# Design review of an antibody Fv against a CoA-binding domain-containing protein

Target sequence: MQDLINEFISQKRFAIVGATDDPQKYGNEIFKNLRSRGYEVYPVNPRLKELEGSKCYPTLSDIPVKVDVVDIVVPPTVAEEVVKEAKRLGLECIWLQPGAESEAIVSFCQENGMKVVYNVCVMMN

Starting Fv, numbered sequentially along each chain: VH: EVKLVESGGGLVKPGGSLKLSCAASGFTFKNYDLSWVRQTPEKRLEWVATIAFDLGSTYSLDSVKGRFTFFRDNARNTLYLQMSSLRSEDTAMYFCSRFDSSTGLDYWGQGTLVTVSS VL: DVLMTQTPLSLPVGLGDQASISCRSSQSLLFYLGINFLEWYLQKPGQSPKLLIYKASNRASGVPDRFSGSGSGTDFTLKISRVEAEDLGVYYCFQVNDTPPTFGGGTKLEIK

In silico complex, binder last:
């Protein structure tokens, strides 16, 4: 797991699925944290057009570039659909934040050759 | 057959503590998320926490953070809820449930009753 | 937090009648890829809740086809085409779109 964590945090482009303007939500804190660390951050939230000056995208497929890491901050029910779309788009690096993971999602990633980090917070790495 | 059995409920005074257990069988315990859901005397259901599969990262209601601690023991196939600083509004039947990201809370135990009363 | 409102609170029916239960959310549950992240549960008297419907309209394994879920966005309906005695109890909707996941207040289905 630590080798994958090191590989992911060395990348540049992060999609944040579940980024939000609600300051009480984990997705808000993660968005701010990753942006302040110099990552190129692509917020994904079907309810938002914009997040703190950045364009916000309804889905992963709406992002106009190939992101390096898909960072997932939504409930596992939603996260399962996100990783299925990530596979269809050829996105191979999945980070499931605490509260987003399930065994079914992790198994799906592994069975499809997708790298998956789970059970750890991106902000602590 | 999937089976979940809660225990450890009882009567406590406000400010008191209890430890609930959920013993699981019939499935590969470490591979599933588990949730605590409580039902008040008014029959309202409230999700309390989910404890992730394997290593057991946890997320929970804000109202129980700092008072409730959740953990799982994969060697014993048991989920635990340590309650402290109990309040009257914590009075409920506490269920543990298995969570499946495709189909939700698919198996529930019978519950254990926690009553917080002077 | 997403508020889930069910109506009616109590629904008396005759056996064999059609029943319809409404659930309304304070935020749209139509979310990623156009999926509605809503579930329905039944708690029969003296039992734990059991899953009936997921993703608004999909029946869980073993659920009879007289149960159907419909709706999108903020308005959802559970229908029972011909009520049987085993269908009596309290029905809850449950949103799993946003954290914390939240239940509706319940609808009690009972005999006239």

All structures and binding outcomes described here were computational predictions, and none came from an experiment.

Design 1. Heavy-chain F53Y with Y59K was predicted to be strongly deleterious relative to the starting Fv, which remained the parent. In CDR-H2, F53 had rested against target E101, S102, E103, V106 and Y118, while Y59 covered target G99. The variant could not be placed reliably. An added hydroxyl may have crowded the first site, or lysine may have been a poor substitute for a flat ring at the second.

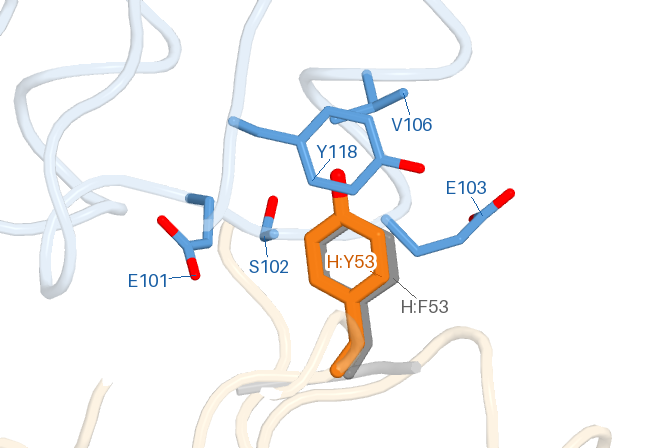
Heavy-chain F53Y, overlaid on the parent's pose, beside target E101, S102, E103, V106 and Y118, with the old side chain gray, the new one orange and the target blue. Here and below, any dashes link polar atoms that lie close in one sampled model; the discussion ignores those that don't recur across predictions.

Design 2. Heavy-chain N31K was computed to be highly unfavorable and was dropped. N31, in CDR-H1, had touched target E103. Lysine might seem a natural partner for that glutamate, but no dependable binding mode emerged, and the contacts offered no explanation.

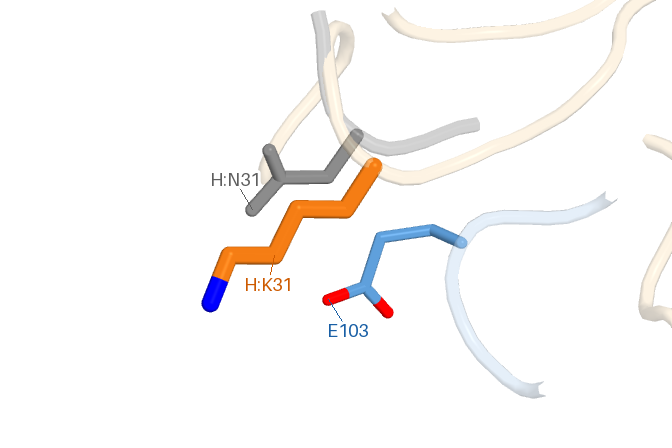
Heavy-chain N31K, overlaid on the parent's pose, near target E103.

Design 3. Heavy-chain D33N with light-chain F31Y was expected to enhance affinity greatly, and this design became the parent. In CDR-H1, D33 had only grazed target E101 and S102, whereas asparagine hydrogen-bonded to the E101 backbone. Replacing a carboxylate with an amide supplied a donor and plausibly eased repulsion from this acidic surface. In CDR-L1, tyrosine kept the phenylalanine's contacts with target P46, R47 and V78, and light-chain Q27 gained a hydrogen bond to R47. Neither mutation was tested alone, so the credit could not be divided.

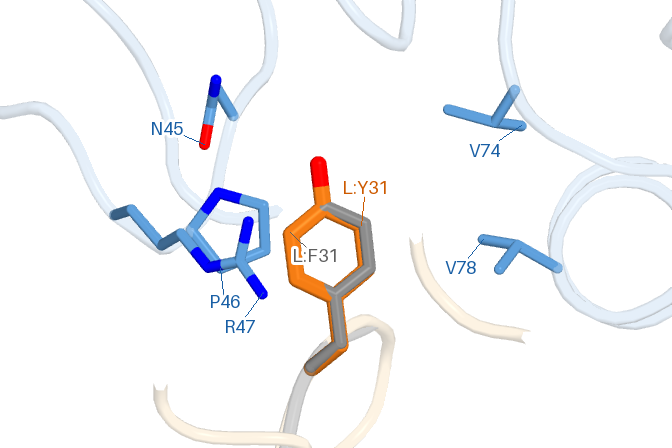
Light-chain F31Y among target N45, P46, R47, V74 and V78.

Design 4. Light-chain F37Y was predicted to be neutral, leaving the parent unchanged. This CDR-L1 ring still lay against target T77 and V78 but lost contact with E81. Hydrogen bonds appeared from the heavy-chain S102 backbone to target E80 and from light-chain N97 to target R47, without a net advantage.

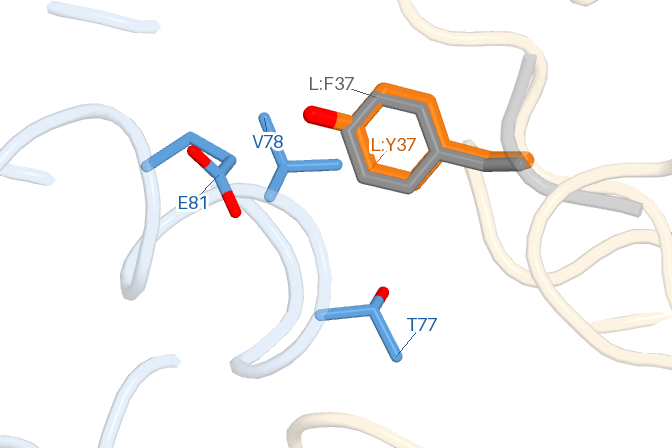
Light-chain F37Y beside target T77, V78 and E81.

Design 5. Heavy-chain N31G with light-chain D98V was expected to reduce affinity and was set aside. Glycine retained little of the contact with target E103. In CDR-L3, D98 had formed a salt bridge with target R47, but valine merely brushed R47 and P75. The light-chain Q27 hydrogen bond to R47 also disappeared. Losing these polar partners of the arginine was a plausible cost, although the glycine may have contributed.

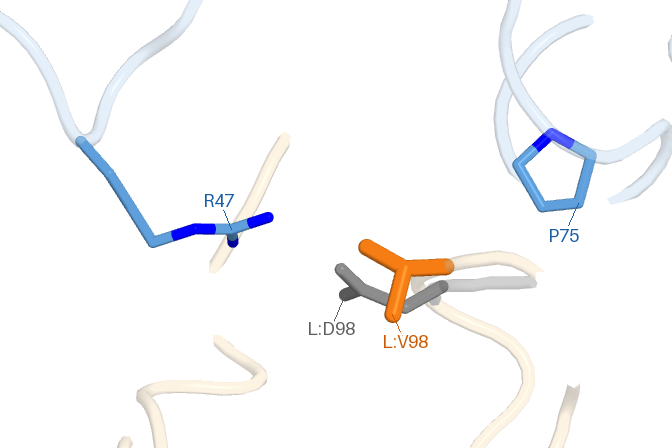
Light-chain D98V near target R47 and P75.

Design 6. Light-chain P100L was computed to be unfavorable, so the parent stayed. This CDR-L3 proline had only skimmed target K25, and leucine found no lasting contact. The neighboring light-chain T99 lost its backbone hydrogen bond to K25, suggesting that proline's rigid ring mattered by shaping the loop. The hydrogen bonds gained in design 4 reappeared but did not compensate.

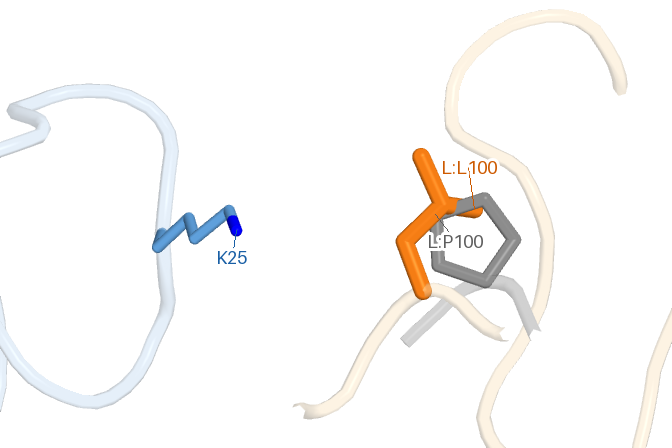
Light-chain P100L near target K25.

Design 7. Light-chain Y31P with T99I was predicted to be severely deleterious and was discarded. Y31 had lain against target P46, R47 and V78, and the T99 backbone had bonded to target K25. The Fv now adopted a different pose, with proline just reaching target N33 and isoleucine contacting target S36. Removing the aromatic ring and constraining CDR-L1 may have dislodged it, but the isoleucine's role was unresolved.

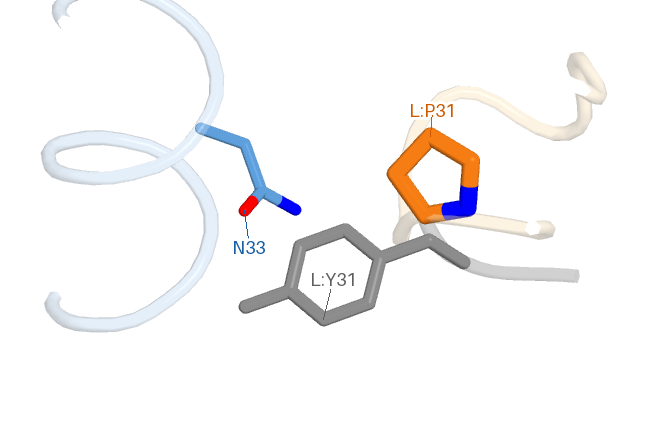
Light-chain Y31P near target N33, with the parent overlaid on the new pose.

Design 8. Heavy-chain F53N with light-chain Y32N was expected to reduce affinity sharply and was not kept. In CDR-L1, Y32 had nestled against target V17, T59, E81, V82 and E85, hydrogen-bonding to E85 and the L60 backbone. F53 had covered the patch around target V106 and Y118. No trustworthy complex was obtained, probably because the small, polar asparagines could not replace the rings' broad surfaces.

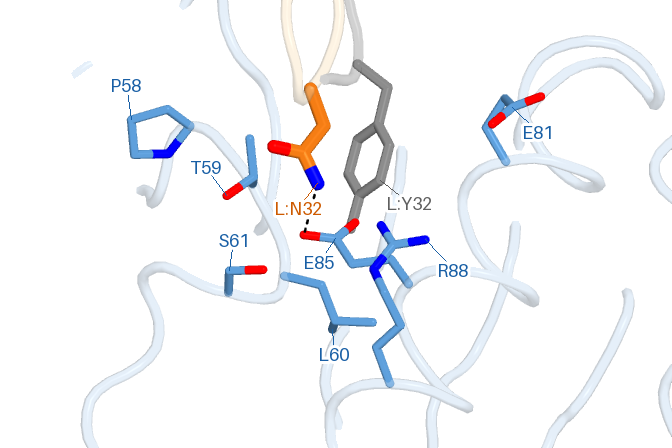
Light-chain Y32N with target P58, T59, L60, S61, E81, E85 and R88.

Design 9. For heavy-chain N31T with L55M, the predicted effect was neutral, and the parent was retained. Threonine touched target E103 as asparagine had, while methionine in CDR-H2 remained as marginal to target N119 as leucine. Both positions appeared to tolerate these modest changes.

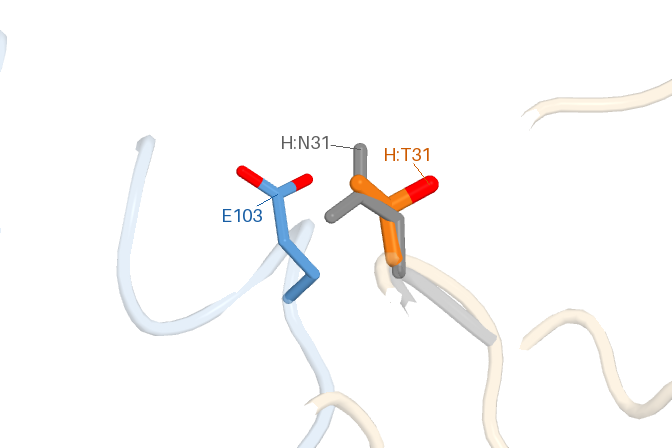
Heavy-chain N31T beside target E103.

Design 10. Light-chain P100W was predicted to be deleterious and was rejected. Tryptophan gave up proline's slight contact with target K25 and formed no stable replacement. As with leucine, the light-chain T99 backbone bond to K25 was lost, even though light-chain D98 now formed a salt bridge with that lysine. The repetition supported a structural role for the proline.

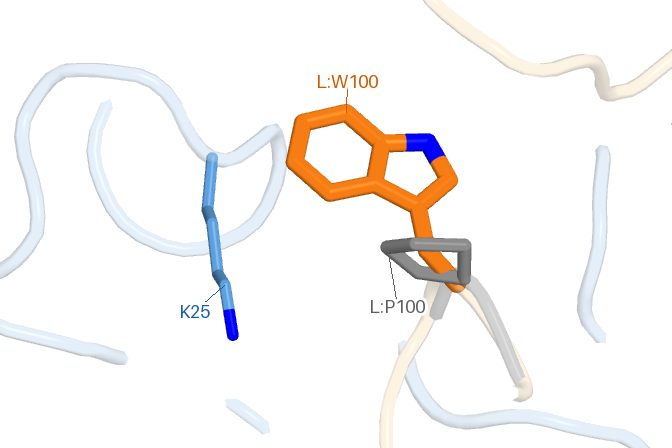
Light-chain P100W near target K25.

Design 11. Heavy-chain S101T was computed to be favorable and became the new parent. In CDR-H3, serine had contacted target P76 and hydrogen-bonded to target E80 and S102. Threonine kept the S102 bond and P76 contact, exchanged the E80 bond for close packing, and also fitted against target S102 and I105. Its backbone hydrogen-bonded to target T77. The extra methyl group probably filled spare room while preserving a useful hydroxyl.

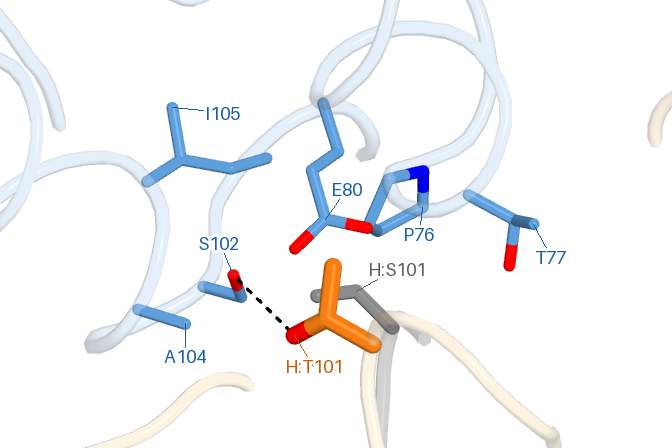
Heavy-chain S101T among target P76, T77, E80, S102, A104 and I105.

Design 12. Heavy-chain Y59L with light-chain Y32F, L33F and F37Y was computed to be very unfavorable and was abandoned. The complex could not be modelled with confidence. Y32F removed the hydroxyl available to bond with target L60 and E85, and Y59L removed the ring over target G99. L33F added bulk beside target T59 and E85. F37Y, next to target T77 and V78, had been neutral alone, which cast more suspicion on the others without singling one out.

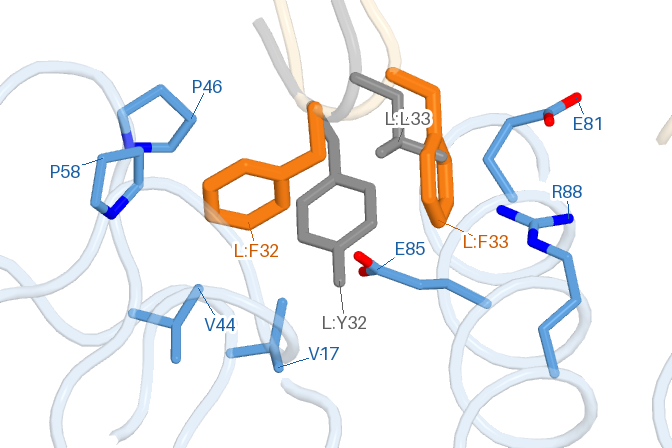
Light-chain Y32F and L33F, overlaid on the parent's pose, with target V17, V44, P46, P58, E81, E85 and R88.

Design 13. Heavy-chain N31K with light-chain F37Y was predicted to be beneficial, and both mutations were carried forward. Lysine lay against target E103 without a salt bridge, and tyrosine again kept target T77 and V78 while releasing E81. Elsewhere in the light chain, N97 replaced Q27 as a hydrogen-bond partner of target R47, and D98 switched its salt bridge from R47 to K25. Individually, on earlier parents, N31K had been highly unfavorable and F37Y neutral, so the benefit seemed to depend on context. The local contacts did not explain it.

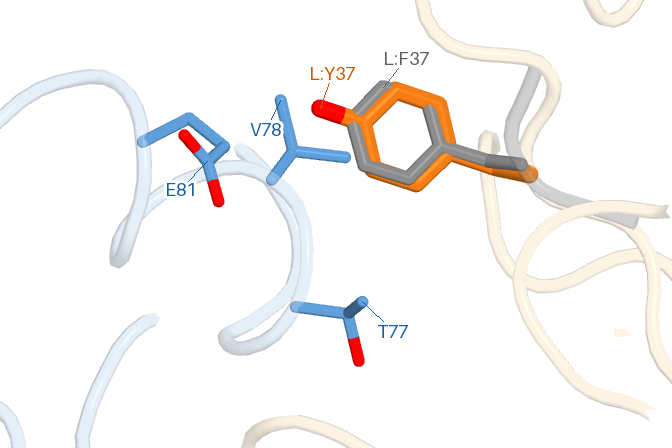
Light-chain F37Y next to target T77, V78 and E81.

Design 14. Heavy-chain A52S, L55G and F99M with light-chain N97L were together expected to enhance affinity, giving a new parent. In CDR-H2, serine met target E101 more closely than alanine had. Glycine gave up leucine's faint contact with target N119, but neighboring heavy-chain D54 gained a hydrogen bond there, perhaps through added loop flexibility. In CDR-H3, methionine lost phenylalanine's contact with target P76. In CDR-L3, leucine traded a hydrogen bond to target R47 for nonpolar contact, and light-chain D98 returned from target K25 to R47. No single mutation could be credited.

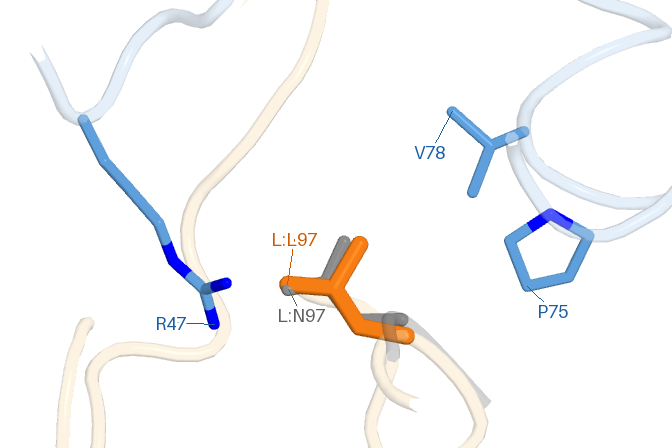
Light-chain N97L beside target R47, P75 and V78.

Design 15. Heavy-chain F53L, G56S and Y59F with light-chain L33H were computed to be unfavorable and were not adopted. Leucine retained only target E103 from the broad F53 footprint, and F59 no longer held target G99. Heavy-chain S52 and S57 also lost packing against target E101 and P98, respectively. At previously marginal positions, S56 gained a hydrogen bond to target N119, and H33 bonded to target E81 and E85. The lost CDR-H2 packing apparently outweighed these polar gains.

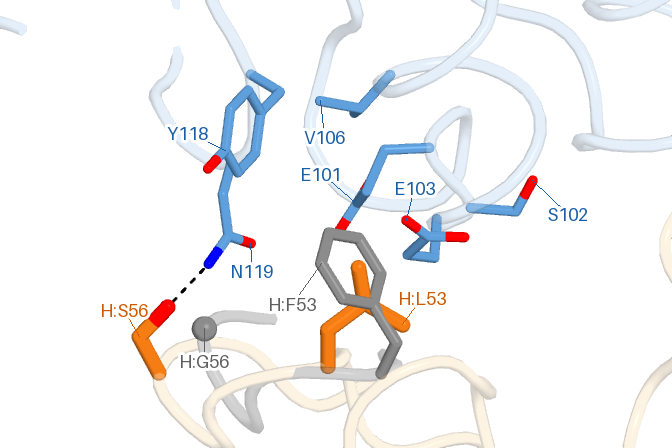
Heavy-chain F53L and G56S with target E101, S102, E103, V106, Y118 and N119.

Design 14 was the best overall, with a confidently modelled interface and far better predicted binding than the starting Fv. It carried heavy-chain N31K, D33N, A52S, L55G, F99M and S101T, and light-chain F31Y, F37Y and N97L.

Final sequence: VH: EVKLVESGGGLVKPGGSLKLSCAASGFTFKKYNLSWVRQTPEKRLEWVATISFDGGSTYSLDSVKGRFTFFRDNARNTLYLQMSSLRSEDTAMYFCSRMDTSTGLDYWGQGTLVTVSS VL: DVLMTQTPLSLPVGLGDQASISCRSSQSLLYYLGINYLEWYLQKPGQSPKLLIYKASNRASGVPDRFSGSGSGTDFTLKISRVEAEDLGVYYCFQVLDTPPTFGGGTKLEIK

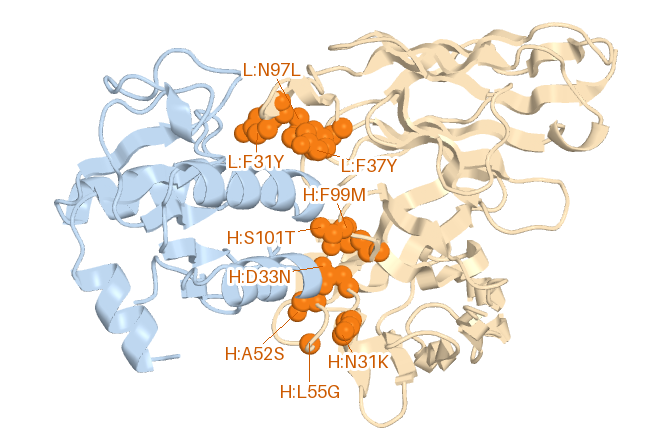
The final complex, with the target pale blue, the Fv pale orange and side chains that differ from the start shown as orange spheres.

On the heavy chain, the predictions favored F53 across target E101–E103, V106 and Y118, and Y59 over target G99. They also favored a small, branched hydroxyl side chain at 101 near target P76 and I105, and a neutral donor at 33 for the target E101 backbone. Heavy-chain 31 and 55 accepted varied side chains, although lysine at 31 depended on context.

On the light chain, the favored designs had aromatic rings at 31 and 37 against target V78, and tyrosine at 32 bonding to target L60 and E85. They kept K55 paired with target E81, an acid at 98 near target R47 or K25, and proline at 100.

The predictions argued against replacing light-chain P100 with a bulky residue, and against giving up broad aromatic packing for extra hydrogen bonds. Every design that altered heavy-chain F53 or Y59, or light-chain Y32, was computed to fare worse, though those mutations always came with others.